# A two-helix minibinder against a papain-family peptidase

A lone aspartate stands out in this site, an acidic side chain on a largely nonpolar surface. It belongs to the target, a peptidase C1A papain C-terminal domain-containing protein from Autobranchia, of which the sequence here may be one domain.

Target sequence: MHDCCAKTPIASNHIFQCVLDIGGLCSTGDYPRSTSVCKNSTCQAVATVNGGKQVPTGDETAMKAAVYTTPVFALVDASHPSFQLYRAGTYIEPRCSSSMLDHALQVVGYGSASGVDYWICKNSWGVNWGMQGYIYIARNKGNMCGIASFTLYHV

Starting binder, 64 residues: DDDDESEEEKEIFMEMFLIAAKIYLKRLKKAIENGGDSKEIRKLFEKFKKFSDEFREVKKELEQ

The two are predicted to dock like this:
């Protein structure tokens, strides 16, 4: 841990440089070796992905079209205990955020059962979680947990 | 079925985590500049840190 991160209040401008150093978002070649605030415009990722696409934010109709052709990677709000304790069925969490996302899923399909639309999502917490590692998240129910807020897929 | 992600899938995750980290860094920067309360700033920092850590972890896996 850089010394500035251990002793710097979160509200300080120095926190940006410490956070970037910790996160590995910039190589040392992208920034001067100074204590100045890190600028996103001068920081480059060490890896790039060519040709990735995103659905329009919150557009579950466009997302359905994309998932039909290829799995879509999506960020969701998985911060609620109901997500951690999910076992089966269609996940609906009234307190889910569509904008404060903290977890990545791979959306591999969609369906409908008993009048309930859902996304078929692969989680990364092993087969003992959920339905053998999968979760159904409500579809067409107000962008549940931000499932259509931040997506990435390749064609 | 529960096999490791392919190299292509890991590259997509890595890109997603990097973009997410940059978005939360931008939000964090604006919250600090606008005098946001410490609870909001802490939440944004935690999200930024999580995605930065995920990016670094996947990058390390791809380099092996």
């Amino acid at each position: 841990m850089h010394d500035c991160c251990a002793k710097t209040p979160i509200a300080s401008n120095h926190i940006f440089q410490c956070v970037l150093d910790i996160g590995g978002l910039c190589s040392t070649g992208d920034y001067p070796r100074s204590t100045s605030v890190c600028k996103n415009s001068t920081c480059q990722a060490v890896a790039t992905v060519n040709g990735g696409k995103q659905v329009p934010t919150g557009d579950e109709t466009a997302m359905k079209a994309a998932v039909y052709t290829t799995p879509v990677f999506a960020l969701v709000d998985a911060s609620h205990p109901s997500f951690q304790l999910y076992r089966a069925g269609t996940y609906i969490e009234p307190r889910c955020s569509s904008s404060m996302l903290d977890h990545a899923l791979q959306v591999v399909g969609y369906g409908s059962a008993s009048g309930v639309d859902y996304w078929i999502c692969k989680n990364s917490w092993g087969v003992n979680w959920g339905m053998q590692g999968y979760i159904y998240i409500a579809r067409n129910k107000g962008n549940m947990c931000g499932i259509a807020s931040f997506t990435l897929y390749h064609v | 079925d529960d096999d490791d992600e392919s190299e292509e899938e890991k590259e997509i995750f890595m890109e997603m985590f990097l973009i997410a980290a940059k978005i939360y860094l931008k939000r964090l920067k604006k919250a600090i500049e606008n005098g946001g309360d410490s609870k909001e700033i802490r939440k944004l920092f935690e999200k930024f840190k999580k995605f930065s850590d995920e990016f670094r972890e996947v990058k390390k896996e791809l380099e092996q």

That aspartate, Asp102, lies in a target loop with Met100 and Leu101. The binder's first helix runs from target Phe73 past Phe150 to Phe16, and its second returns alongside the Asp102 loop. Each round applies one or more mutations to the running best. All structures and binding outcomes here are computed by a model that judges the interface, and none is measured.

## The second helix and the loops at target Gly23, Met100 and Phe150

Round 1 changes binder Arg56 to Glu, and predicted affinity stays about level. Late in the second helix, the arginine hydrogen-bonds to the backbone of target Ile22 and rests on Gly23. Glutamate makes no lasting contact, and the pose shifts, dropping some packing against target Ile10, Ile15 and Phe16. The hydrogen bond appears dispensable, but the starting design remains the running best.

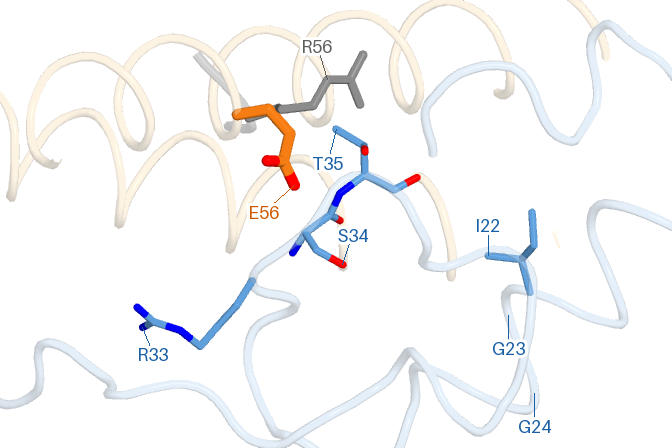
Binder Arg56 to Glu beside target Ile22 and Gly23, with the old side chain gray, the new one orange and target residues blue. These views use one predicted model apiece and draw its polar contacts as dashes; the discussion ignores those that don't recur across predictions.

Round 2, binder Leu44 to Phe, is a predicted gain and becomes the running best. Both side chains reach from the second helix to target Met100, but a flat ring plausibly gives the flexible methionine a broader surface. Elsewhere, binder Lys50 gains a hydrogen bond to the backbone of target Asp102, while binder Ile41 leaves target Ile10.

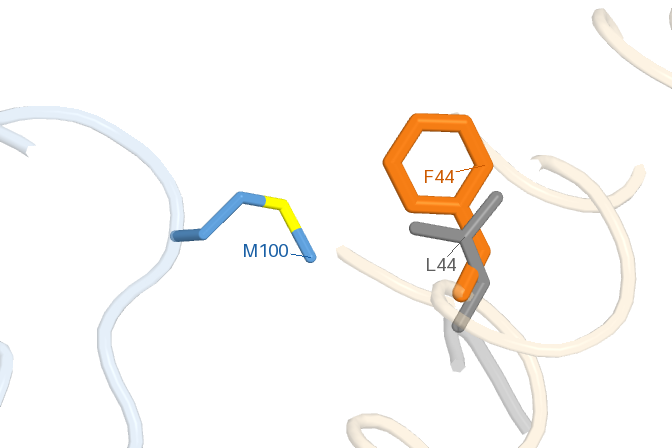
Binder Leu44 to Phe beside target Met100.

In round 3, binder Ala20 to Gln makes the design far less likely to bind, by the model, and is dropped. The first-helix alanine sits against target Phe150, and with glutamine there the binder cannot be placed reliably. A space that suits a methyl group probably cannot take a longer, polar side chain.

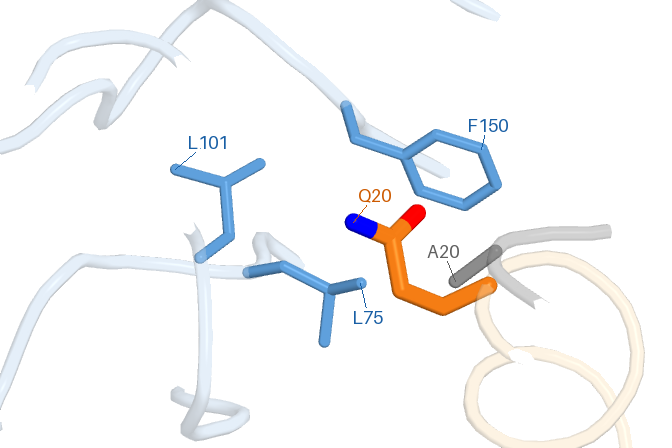
Binder Ala20 to Gln among target Leu75, Leu101 and Phe150.

Round 4 takes binder Lys47 to Arg, and predicted affinity is higher, so the mutation is carried forward. Either residue lies against target Met100 and Asp102, so the contacts alone do not explain the gain. Arginine keeps the positive charge beside the aspartate, and its flat guanidinium group may fit the loop better.

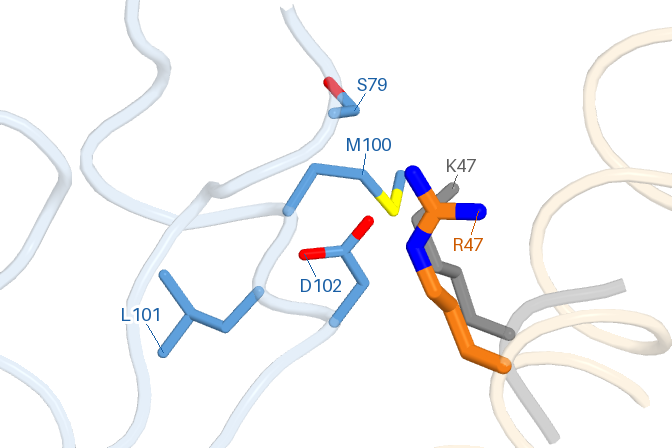
Binder Lys47 to Arg near target Met100, Leu101 and Asp102.

Round 5 pairs binder Arg47 to Glu with Phe51 to Asp, for a large predicted loss, and neither is kept. The arginine had met target Met100 and Asp102, and the phenylalanine Leu75, Leu101 and Asp102; the variant has no dependable pose. Acids facing an aspartate likely repel it, and a nonpolar patch loses its aromatic cover, though the two mutations cannot be judged separately.

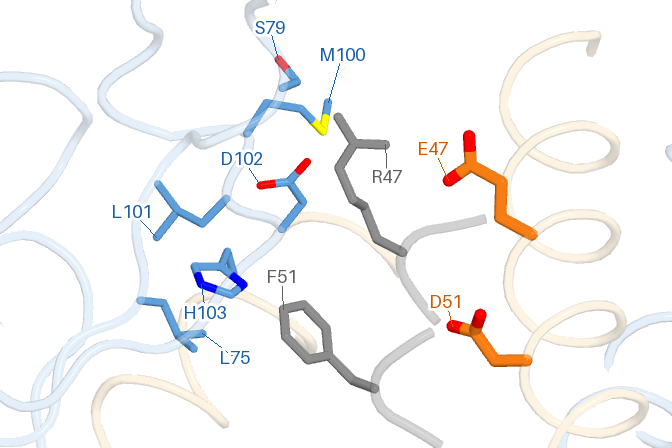
Binder Phe51 to Asp and Arg47 to Glu, laid onto the earlier pose, with target Leu75, Met100, Leu101 and Asp102.

## Around target Ile15, Phe73 and Leu25

Round 6 combines binder Phe13 to Leu and Phe45 to Tyr. The pair is predicted to be helpful and joins the running best. In the first helix, leucine keeps target Phe73 but gives up Ala104; in the second, tyrosine keeps target Ile15 and adds Val19. Binder Arg47 now forms a salt bridge with target Asp102 and binder Arg42 reaches target Ile10, although some first-helix packing against target Ala74 and Phe16 goes. The second helix may be better seated, but neither mutation can claim the credit alone.

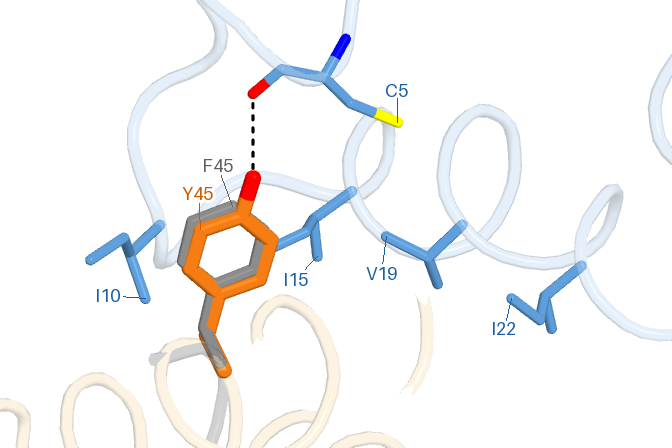
Binder Phe45 to Tyr among target Ile10, Ile15 and Val19.

With binder Met16 to Phe in round 7, predicted affinity is far lower, and the running best stands. The methionine reaches from the first helix into a hydrophobic pocket of target Phe73, Leu75, Phe150 and Leu152. The variant finds no convincing placement. The chemistry matches, so the likelier trouble is fitting a rigid ring among the binder's present neighbouring side chains.

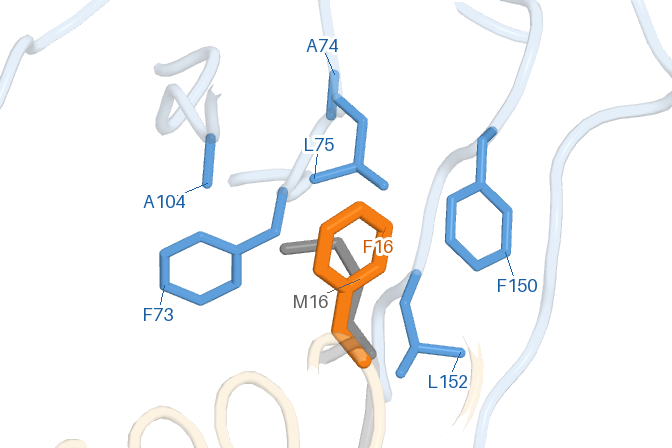
Binder Met16 to Phe, laid onto the earlier pose, with target Phe73, Leu75, Phe150 and Leu152.

Round 8, binder Leu18 to Tyr, brings no clear predicted change and is not adopted. This first-helix position trades target Ala47 for Leu25 and Asp30 as the pose moves. Binder Lys22 and Phe55 pick up target Cys26 and Leu25 respectively, while some packing against target Ile10 and Val19 is lost. The exchanges seem to cancel.

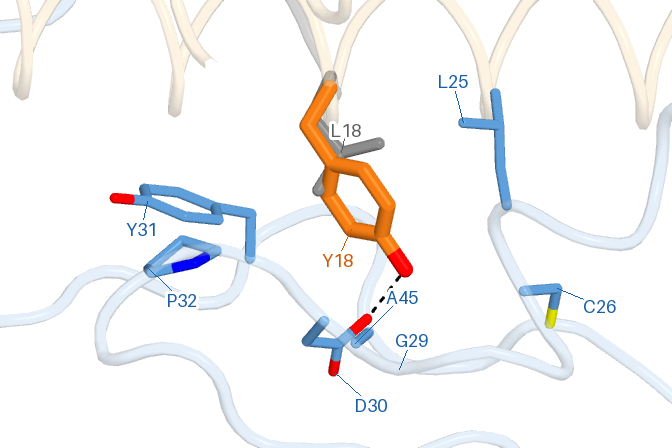
Binder Leu18 to Tyr near target Leu25, Cys26 and Asp30.

Round 9 changes binder Met16 to Phe, Ile19 to Leu, Ser38 to Glu and Asp53 to Lys. The result is more likely to bind, by the model, and all four enter the running best. The phenylalanine keeps the methionine's partners and adds target Ala74, Ala104 and Thr151. Binder Leu19 retains target Phe150 and extends to Val49 and Leu152. In the second helix, Glu38 only grazes target Ala11 and Lys53 has no stable partner. Binder Leu28 gains target Val19, while a few contacts with the Asp102 loop go, including binder Tyr24's hydrogen bond to the Ser99 backbone.

The same phenylalanine alone is a large predicted loss in round 7, so its effect depends on its companions. Leu19, a helical turn away, is the likeliest enabler, since removing isoleucine's branch near the backbone may make room for the ring. No variant isolates that pairing.

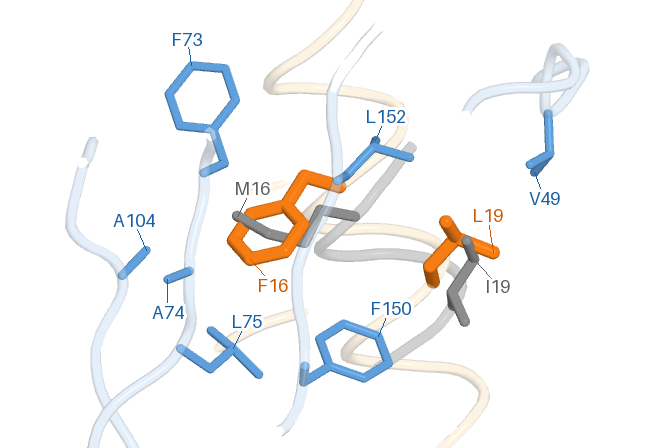
Binder Met16 to Phe and Ile19 to Leu among target Val49, Phe73, Leu75, Phe150 and Leu152.

Round 10 tries binder Leu18 to Tyr on this new background, and predicted affinity is about the same. Leucine touches target Ala47 and Val49, whereas tyrosine keeps only Ala47. The pose shifts, and among other losses binder Glu15 gives up its hydrogen bond to the backbone of target Asn50. The larger ring offers no evident advantage in either setting, and leucine stays.

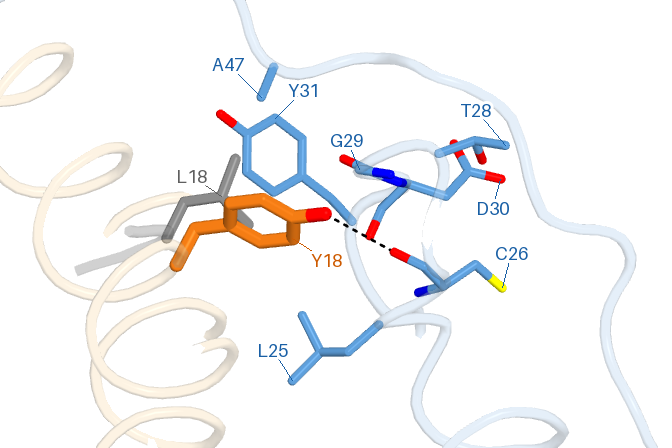
Binder Leu18 to Tyr near target Leu25, Asp30 and Ala47.

## Along the first helix

Round 11, binder Glu9 to Gln with Leu25 to Met, is predicted to be harmless, and the running best is unchanged. Where glutamate brushes target Phe73 and Gln106, glutamine hydrogen-bonds to Gln106. Methionine loses the leucine's contact with target Leu20 and only skims Val19, and the bond from binder Glu15 to target Asn50 also goes. Either the effects offset or each matters little.

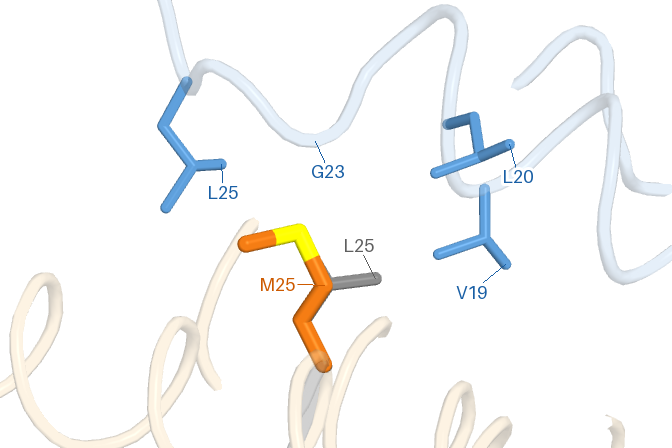
Binder Leu25 to Met near target Val19 and Leu20.

Binder Ile12 to His, in round 12, is predicted to be harmful and is discarded. Isoleucine nestles against target Phe73, Leu152 and His154, while histidine retains only His154. Farther off, binder Leu28 leaves target Val19 and binder Phe55 leaves target Ala47. A polar ring is probably a poor substitute for an aliphatic side chain on this greasy pocket rim.

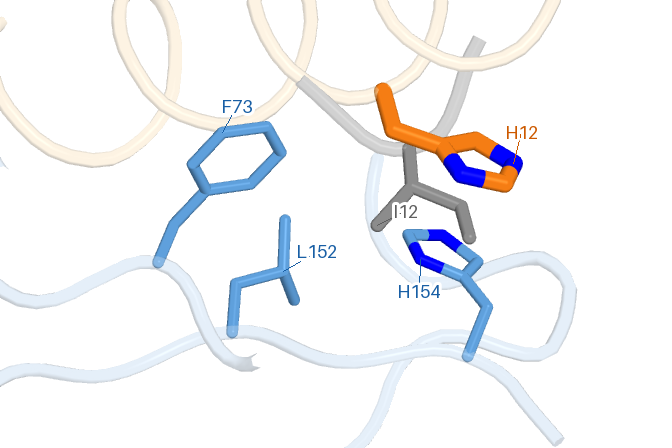
Binder Ile12 to His beside target Phe73, Leu152 and His154.

Round 13 changes binder Met14 to Leu, leaving the design about as likely to bind, by the model. Neither residue holds a contact with the target, which may explain the indifference, although binder Tyr45 does slip off target Ile10. The running best keeps methionine.

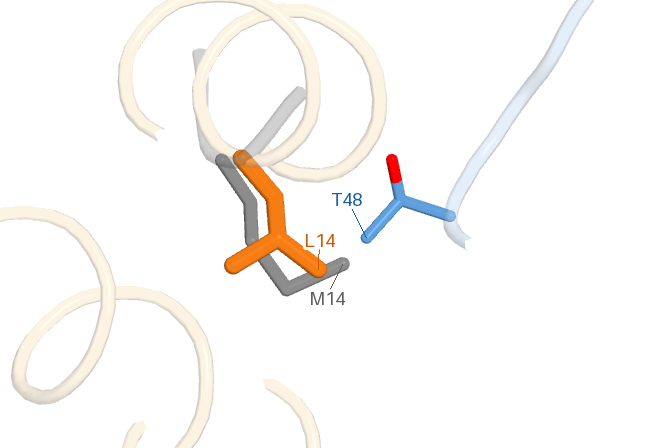
Binder Met14 to Leu, shown with target Thr48.

## The face toward target Asp102 and the binder's periphery

In round 14, binder Lys43 to Glu and Glu46 to Gln yield neither a predicted gain nor a loss, and are not kept. Position 43 leans on target Met100 with either charge, presumably through the side chain's carbon stem, and position 46 stays free of the target. The pose shifts and sheds contacts with target Ile10, Val19 and Asn50 at no apparent cost.

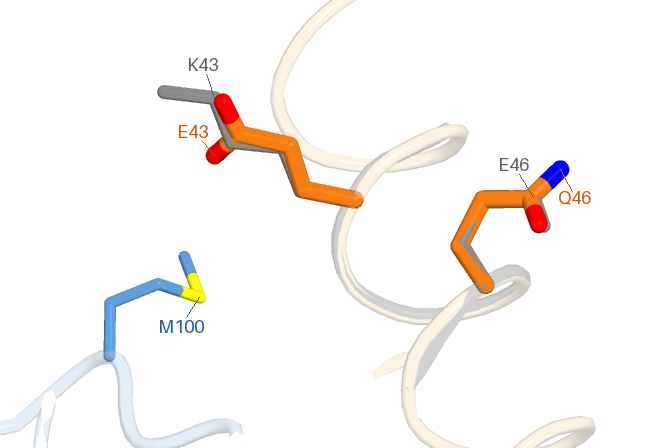
Binder Lys43 to Glu and Glu46 to Gln near target Met100, with the old binder laid onto the new pose.

Round 15 takes binder Ile23 to Val, Lys50 to Ile, Phe51 to Lys and Ser52 to Gly. Predicted affinity is much lower, and the set is rejected. Beforehand, Ile23 meets target Phe150, Lys50 bonds to the target Asp102 backbone, Phe51 covers target Leu75 and Asp102, and Ser52 grazes target Gly23. Afterwards, no pose is trustworthy. As in round 5, a charge replaces binder Phe51, making it a suspect, but glycine may also loosen the helix and the other mutations may contribute.

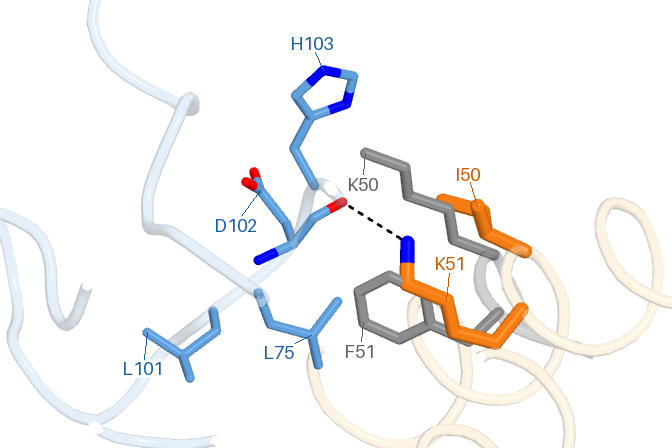
Binder Phe51 to Lys and Lys50 to Ile near target Leu75, Leu101 and Asp102.

Round 16 changes binder Ala21 to Phe, Glu38 to Asp, Tyr45 to Leu and Arg47 to Phe. The predicted loss is large, and the running best is retained. Binder Ala21 and Glu38 lightly touch target Leu25 and Ala11 respectively, Tyr45 spans target Ile10, Ile15 and Val19, and Arg47 lies on target Met100 while pairing with Asp102. The model cannot settle the variant on the target. Removing the salt bridge, shrinking the tyrosine or crowding target Leu25 could each be responsible.

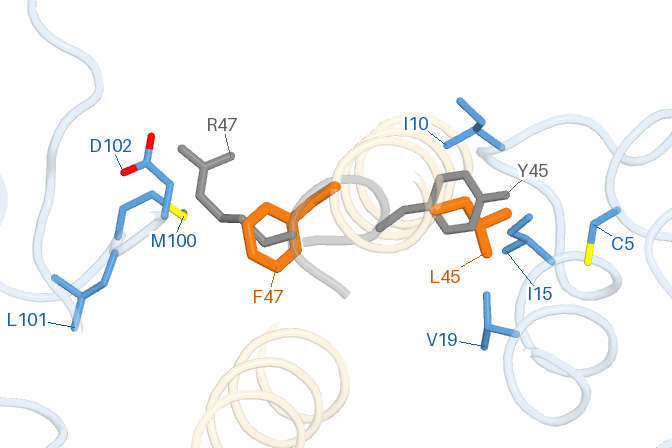
Binder Tyr45 to Leu and Arg47 to Phe, laid onto the earlier pose, with target Ile10, Ile15, Val19, Met100 and Asp102.

Round 17, binder Asp4 to Pro, is predicted to be harmless but is not carried forward. Neither residue engages the target, and proline is often tolerated at the start of a helix, as here. Binder Glu15 loses its bond to the target Asn50 backbone with little apparent effect.

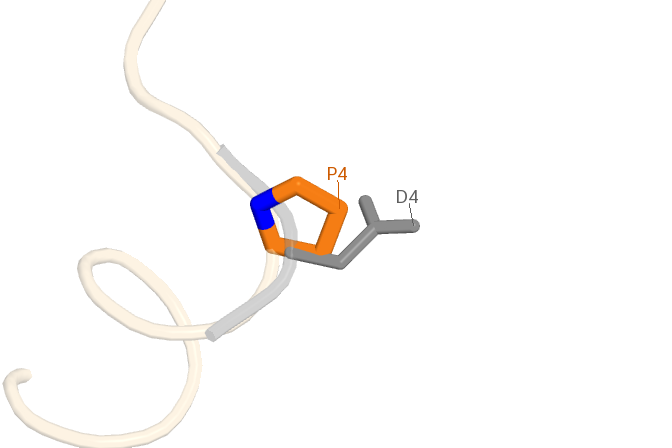
Binder Asp4 to Pro, with no target residue close enough to draw.

## The whole interface

The overall best is the design from round 9, with far higher predicted affinity than the start and a confidently modelled interface. It carries Phe13 to Leu, Met16 to Phe, Ile19 to Leu, Ser38 to Glu, Leu44 to Phe, Phe45 to Tyr, Lys47 to Arg and Asp53 to Lys.

Final binder: DDDDESEEEKEILMEFFLLAAKIYLKRLKKAIENGGDEKEIRKFYERFKKFSKEFREVKKELEQ

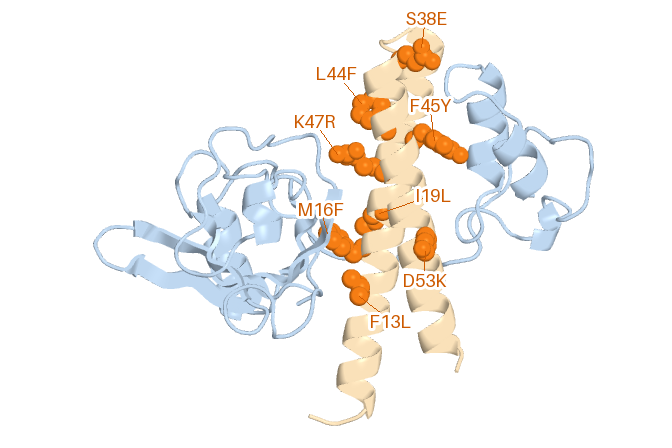
The final complex, with the target pale blue, the binder pale orange and side chains that differ from the start as orange spheres.

On the first helix, the predictions favor closely fitted nonpolar side chains around target Phe73, Leu75, Phe150 and Leu152. That means an aliphatic residue at binder position 12, a small one at 20, and phenylalanine at 16 only with its round 9 companions, of which Leu19 probably matters most.

On the second helix, they favor binder Phe44 against target Met100 and binder Arg47 beside target Asp102, each supported by a single mutation. Aromatic rings at binder position 45, over target Ile15 and Val19, and at 51, over target Leu75, also look valuable, though that evidence comes from combined mutations.

The substitutions tried at binder positions 4, 9, 14, 18, 25, 43, 46 and 56 make little predicted difference. The predictions argue against a polar ring at 12, a long polar side chain at 20, an unaccompanied phenylalanine at 16, and combinations that strip the positive charge from 47 or put any charge at 51.